Let's begin on the surface that our binder covered. The target was a phage tail assembly protein from Lysinibacillus, possibly just one domain of it. Its helices and a neighbouring loop presented a patch of methionine, leucine and phenylalanine, bordered by charged side chains.

The target's sequence: MGKKEIKQVEVINENRLEKVFNEEGLENVIPLKRPVIFDGETFNEIVLDFEDMTGTDIEKAEAQFNAENPQNSLVMVKEMSKPFLAIVAAKAAKVHVDLIRSLSAPDYAKITTRTSFFLLSGK

The starting design, a 73-residue minibinder with three helices: SSSSMSREEIEAEAKRYIEEAKEAAKTTGASPEDVELVQSFAEMYADNLDSLDDRDLVQALKPAQKLYDRIAQ

This is the structural model for those sequences.
């Protein structure tokens, strides 16, 4: 069961991973479980447009992150920092970061987690 | 008949990739930055699992695979 089962699972994992990506696709439109009102406008979804993001956008997000708290420049892996991810998500959605930070906890978690997946994998 | 993975299968495979990346980081002498990245990704996945629907979990598989590939080379 050891090596043979592990190898079979690894082969199945790779085949299933490729098939799952081909069938499920990636979602850039995130419906909110709890709509938010921001600056008099009601938001029922957040649209994360990662394809149009540039390296300059990421550098600006880092500058904003560092400006928010002097100790943020010491964070080694910003790609897993919720305050940084909120800034990147706001840039992708072309909204103020305060909107992202005002979302319900589950919606905030979903959006920041999706943003981390983009930063790690480019998708 | 369904060819898609169940939620339990997706969780198991994501967890496997994460654990394999953690082991690869030990055996390859990965940089401190890569070690922190693996550990932080593992923590983010575990902390958010209950908030992730099946589609979100599928989206986690690709970055988990890329993390392993980056470290295991």
């Amino acid at each position: 069961m050891g090596k043979k089962e592990i190898k079979q699972v690894e082969v199945i994992n790779e085949n299933r991973l490729e098939k799952v990506f081909n069938e499920e696709g990636l979602e850039n439109v995130i419906p909110l479980k709890r709509p938010v009102i921001f600056d008099g406008e009601t938001f029922n979804e957040i649209v994360l447009d990662f394809e149009d993001m540039t390296g300059t956008d990421i550098e600006k997000a880092e500058a904003q992150f560092n400006a928010e708290n002097p100790q943020n420049s010491l964070v080694m892996v910003k790609e897993m920092s919720k305050p940084f991810l909120a800034i990147v998500a706001a840039k992708a959605a072309k909204v103020h970061v305060d909107l992202i930070r005002s979302l319900s906890a589950p919606d905030y978690a979903k959006i920041t987690t999706r943003t981390s997946f983009f930063l790690l994998s480019g998708k | 008949s369904s060819s898609s993975m169940s939620r339990e299968e997706i969780e198991a495979e994501a967890k496997r990739y994460i654990e394999e990346a953690k082991e690869a980081a030990k055996t390859t002498g990965a940089s401190p930055e890569d070690v922190e990245l693996v550990q932080s990704f593992a923590e983010m996945y575990a902390d958010n699992l209950d908030s992730l629907d099946d589609r979100d979990l599928v989206q986690a598989l690709k970055p988990a695979q890329k993390l392993y590939d980056r470290i295991a080379q």

All the structures and binding outcomes here were computed, and none was measured.

## Trial 1: R55Y

The R55Y variant, set against the starting design, was a weaker predicted binder. Arg55, on the binder's third helix, had rested against the target's Glu27. With tyrosine, the complex could not be modelled reliably, so we can only suspect that a positive charge near that glutamate had helped.

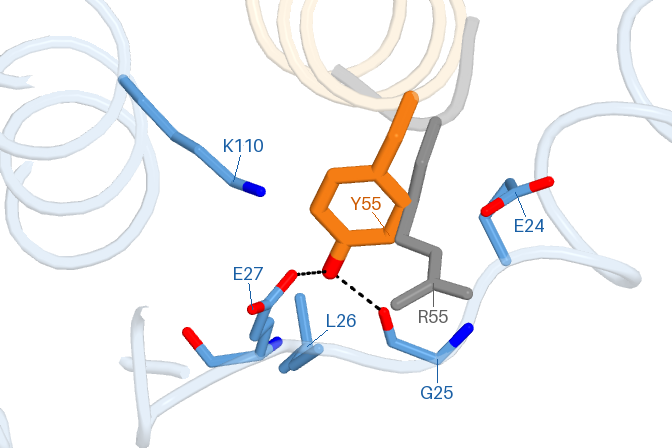
R55Y near the target's Leu26, Glu27 and Lys110, with the old side chain gray, the new one orange and target residues blue. Throughout, dashed lines are the polar contacts of just the one model drawn; a bond that most other predictions lack is treated as absent in the text.

## Trial 2: L61F

Next came L61F, and predicted binding worsened. The binder's Leu61, also on helix 3, had touched the target's Leu17. Phenylalanine is hydrophobic too, but larger and stiffer. Perhaps it fitted poorly, though no dependable structure emerged to tell us.

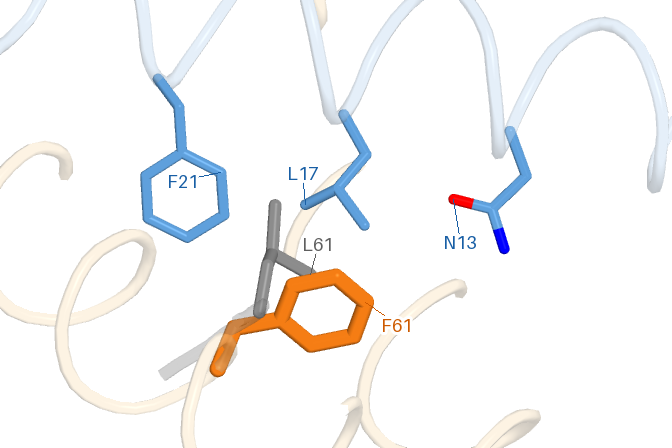
L61F, laid onto the earlier design's pose, beside the target's Asn13, Leu17 and Phe21.

## Trial 3: Q59L

The Q59L variant was expected to show weaker binding than the start. On binder helix 3, Gln59 had lain against the target's Leu26 and Phe117 and hydrogen-bonded to Arg114. Leucine's side chain cannot make that bond, which may be why the variant found no convincing placement.

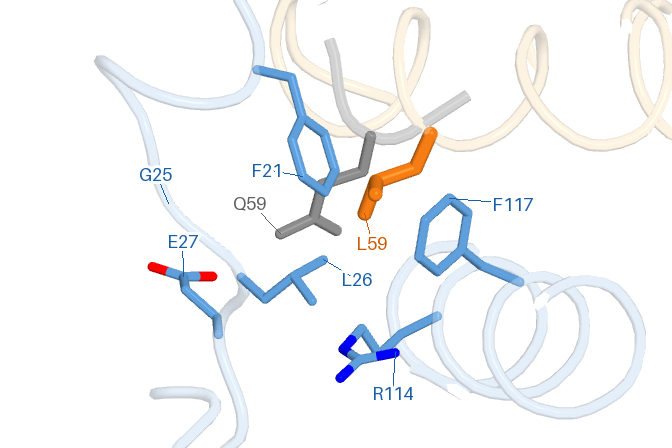
Q59L among the target's Leu26, Arg114 and Phe117.

## Trial 4: E36S

The E36S mutant was predicted to bind less avidly than the start, which remained the current lead. Glu36, on binder helix 2, had leaned on the target's Met76 and Val77. The variant's position was uncertain, but serine was plausibly too short to cover them as glutamate's carbon chain had.

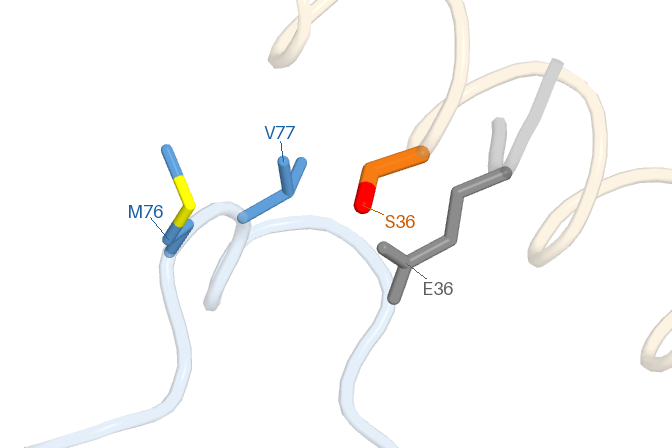
E36S beside the target's Met76 and Val77.

## Trial 5: S6T+E33Y

Set against the current lead, S6T+E33Y was a stronger predicted binder. Position 6, in the binder's opening loop, made no consistent contact before or after. On helix 2, Glu33 had touched the target's Met76, whereas Tyr33 covered Met76 and Val77 and hydrogen-bonded to Glu79.

A ring tipped with a hydroxyl suits a greasy surface next to an acid. That made tyrosine the likelier contributor, but the swaps were not tested separately. Both were carried forward.

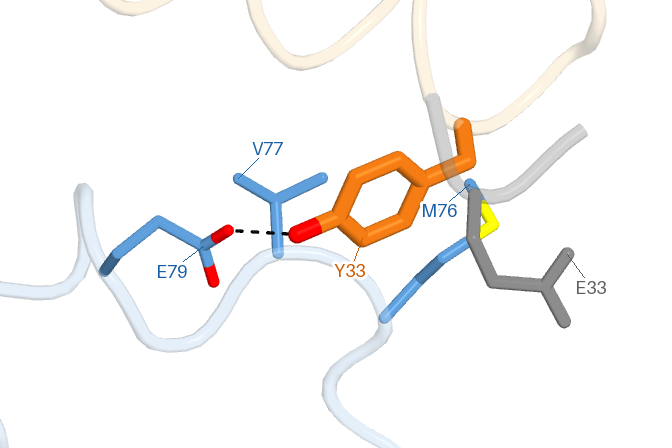
E33Y with the target's Met76, Val77 and Glu79.

## Trial 6: R55Y

Then R55Y was tried on the new lead, and predicted binding improved. Here the binder's Arg55 had hydrogen-bonded to the backbone of the target's Leu26. Tyr55 instead lay against the target's Glu27 and Arg114, and the binder moved. Its Ile10 reached the target's Leu17, while its Met44 left Ser116, its Asp56 lost a salt bridge to Lys110, and its Gln59 lost the bond to Arg114.

Remember that this same swap had lost in trial 1. Its value apparently depended on the rest of the binder and how it sat. This time it was kept.

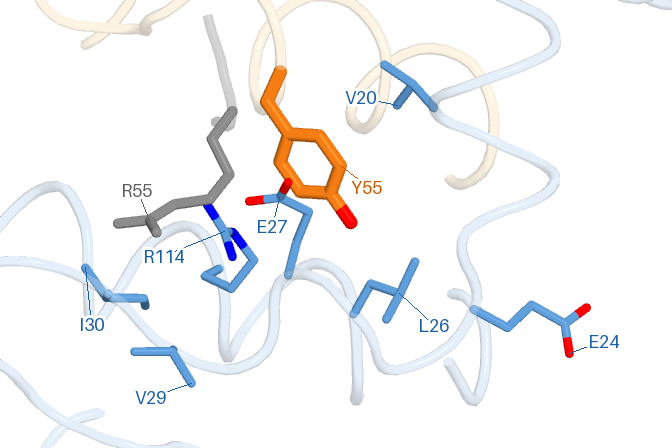
R55Y near the target's Leu26, Glu27 and Arg114.

## Trial 7: D56A

The D56A variant was expected to show far weaker binding than the current lead. Asp56, on binder helix 3, had formed a salt bridge with the target's Arg114 and touched Phe117. Alanine gave no trustworthy complex, probably because it offered this basic stretch of the target no opposite charge.

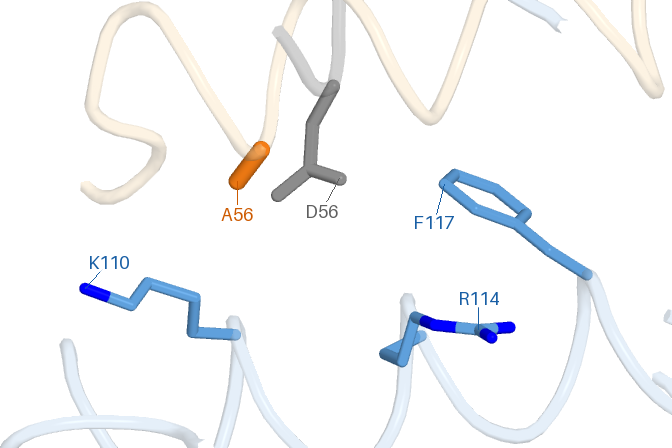
D56A beside the target's Lys110, Arg114 and Phe117.

## Trial 8: V58F

The V58F mutant was modelled as binding less avidly than the current lead. At this position on binder helix 3, valine and phenylalanine both contacted the target's Leu17 and Phe21. But the binder shifted: its Asp56 regained the bridge to the target's Lys110, and its Ile10 came away from Leu17. The extra bulk may have displaced the binder without improving the fit.

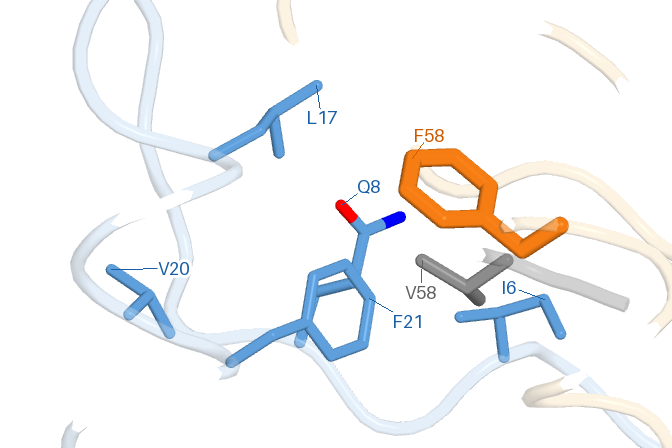
V58F near the target's Leu17, Val20 and Phe21.

## Trial 9: Y33V

Compared with the current lead, Y33V was a far weaker predicted binder. The binder's Val33 only grazed the target's Met76 and Val77, and the hydrogen bond to Glu79 vanished. As the binder resettled, its Leu37 also lost Glu79, although its Met44 gained the target's Ser116 and its Leu52 gained Thr113. Being hydrophobic was apparently not enough here: tyrosine's reach, its hydroxyl, or both seemed to matter.

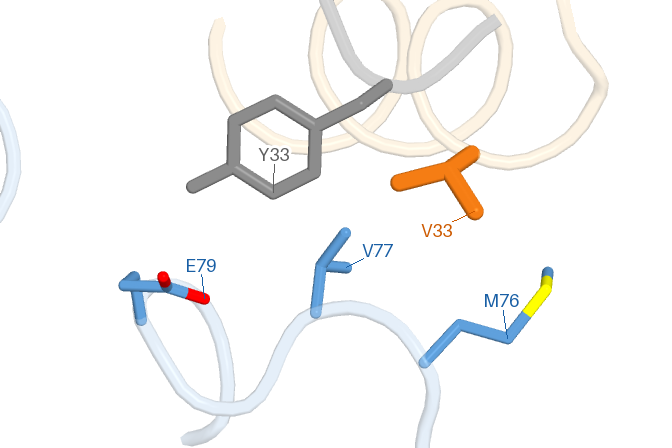
Y33V with the target's Met76, Val77 and Glu79.

## Trial 10: E36V

With E36V, computed binding worsened. Valine kept the binder's contacts with the target's Met76 and Val77, but the arrangement changed. Binder Met44 and Leu52 picked up the target's Ser116 and Thr113 respectively, while binder Ile10 lost Leu17. Those contacts did not clearly explain the result. Since serine had also lost here, glutamate's length or charge may have counted, or its greater comfort in a helix.

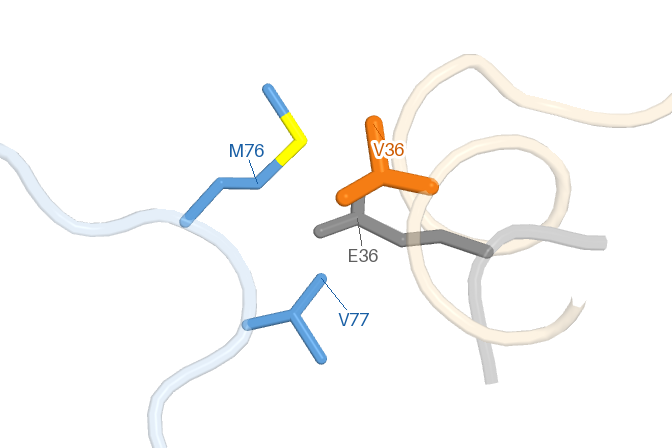
E36V beside the target's Met76 and Val77.

## Trial 11: L61K

The L61K variant was expected to show far stronger binding than the current lead. By now the binder's Leu61 merely brushed the target's Phe21. Lys61 formed a salt bridge with the target's Glu14, and the binder repositioned.

Its Met5 made a backbone-to-backbone hydrogen bond with the target's Ile12, its Thr6 met Val9, and its Ile10 moved from Leu17 to Ile12. Meanwhile its Val58 left the target's Leu17 and Phe21. So the gain plausibly came from both the charge pair and the newly engaged loop near the target's N terminus. Phenylalanine, tried here earlier, could not have made that salt bridge. This variant became the current lead.

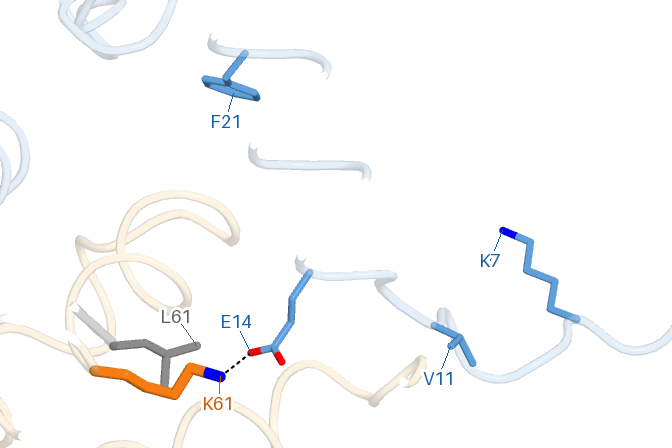
L61K near the target's Val11, Glu14 and Phe21.

## Trial 12: S4G

The S4G mutant was predicted to bind about as avidly as the current lead. Ser4, in the binder's opening loop, had rested on the target's Val11, and glycine only skimmed Val11, Ile12 and Asn13. That small side chain seemed to contribute little, and the swap was not kept.

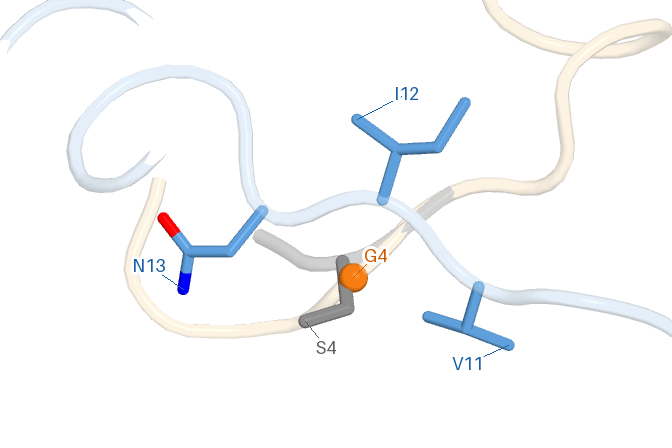
S4G alongside the target's Val11, Ile12 and Asn13.

## Trial 13: S3E

Set against the current lead, S3E was a roughly equivalent predicted binder. Binder Ser3 had lightly touched the target's Ile12 and Glu14, and glutamate added only a glancing contact with Asn13. A close approach of like charges, between binder Lys62 and target Lys123, disappeared without evident benefit. Position 3 was probably too peripheral to matter, and serine stayed.

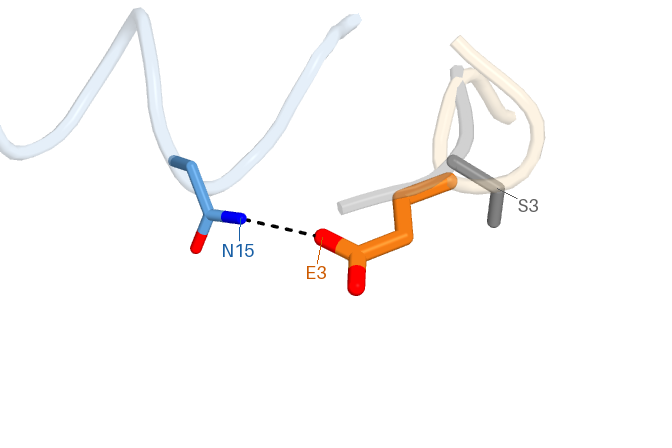
S3E near the target's Asn15.

## Trial 14: E13K

When it came to E13K, predicted binding held about level. Glu13, on binder helix 1, had sat near the target's Glu14, and lysine turned that repulsion into a salt bridge. Binder Lys62 also ceased to crowd target Lys123. The contacts looked better, so they did not explain the tie; perhaps water screened these charges. The current lead was unchanged.

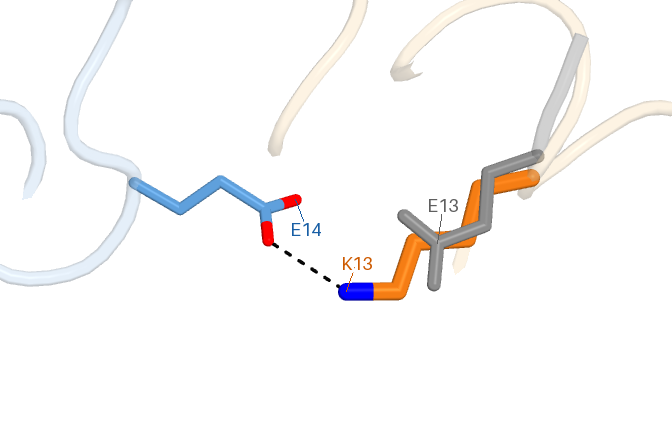
E13K beside the target's Glu14.

## Trial 15: M44V

The M44V variant was expected to show much weaker binding than the current lead. Met44, on binder helix 2, had nestled against the target's Met80, Thr113 and Ser116. With valine, no reliable binding arrangement emerged. A short, branched side chain presumably could not fill the space that flexible methionine had reached.

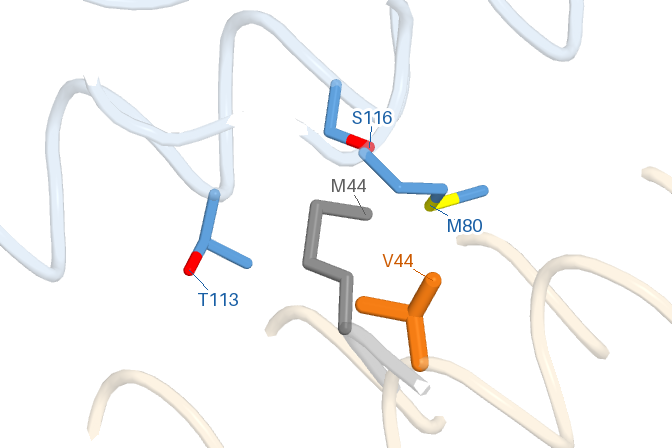
M44V among the target's Met80, Thr113 and Ser116.

## Trial 16: D53G

The D53G mutant was predicted to bind far less avidly than the current lead. Asp53, in the loop before binder helix 3, had formed a salt bridge with the target's Lys110. Glycine removed the charge and may also have loosened the loop. The variant could not be placed with any certainty, and either effect could have been responsible.

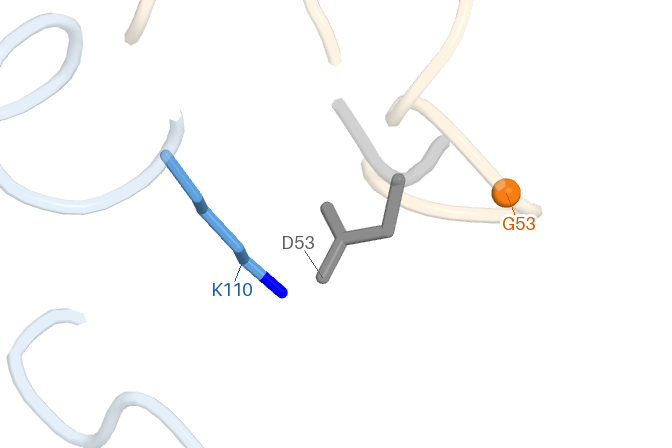
D53G, laid onto the earlier design's pose, beside the target's Lys110.

## What the predictions favored

The best design overall came from trial 11 and carried S6T+E33Y+R55Y+L61K. It was predicted to bind far better than the start, with a confidently modelled interface.

Its sequence: SSSSMTREEIEAEAKRYIEEAKEAAKTTGASPYDVELVQSFAEMYADNLDSLDDYDLVQAKKPAQKLYDRIAQ

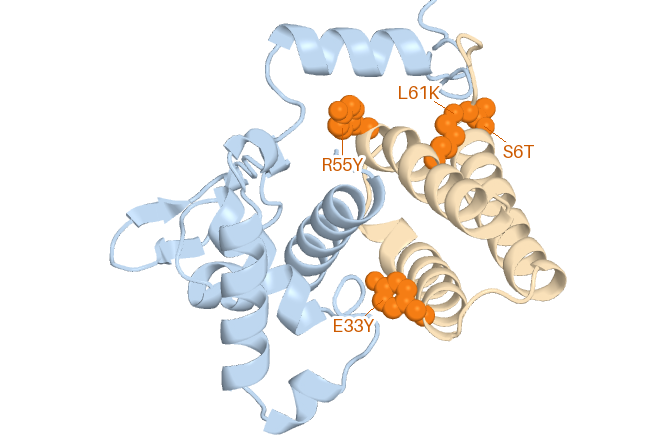
The whole final complex, with the target pale blue, the binder pale orange and the side chains that differ from the start as orange spheres.

So what did this target want? The predictions favored a hydrophobic centre, with binder Leu37, Phe41, Met44 and Pro63 over the target's Met80, Phe117 and Leu120. Of those binder positions only 44 was tested, and it preferred long, flexible methionine to valine. Along the target's loop from Met76 to Glu79, they favored tyrosine at binder position 33 and glutamate at 36.

Around that centre they favored complementary charges: aspartates at binder positions 53 and 56 for the target's Lys110 and Arg114, and lysine at 61 for its Glu14. Binder Gln59 supplied a hydrogen bond, ultimately to the target's Glu18, while Tyr55 helped only once S6T+E33Y was in place.

The swaps to avoid, by these predictions, were those that shortened binder positions 33, 36 or 44, removed the acids at 53 or 56, made 59 nonpolar, or put phenylalanine at 58 or 61. Some were tried only on the starting design, though, and a swap may deserve another look once the rest of the binder has changed.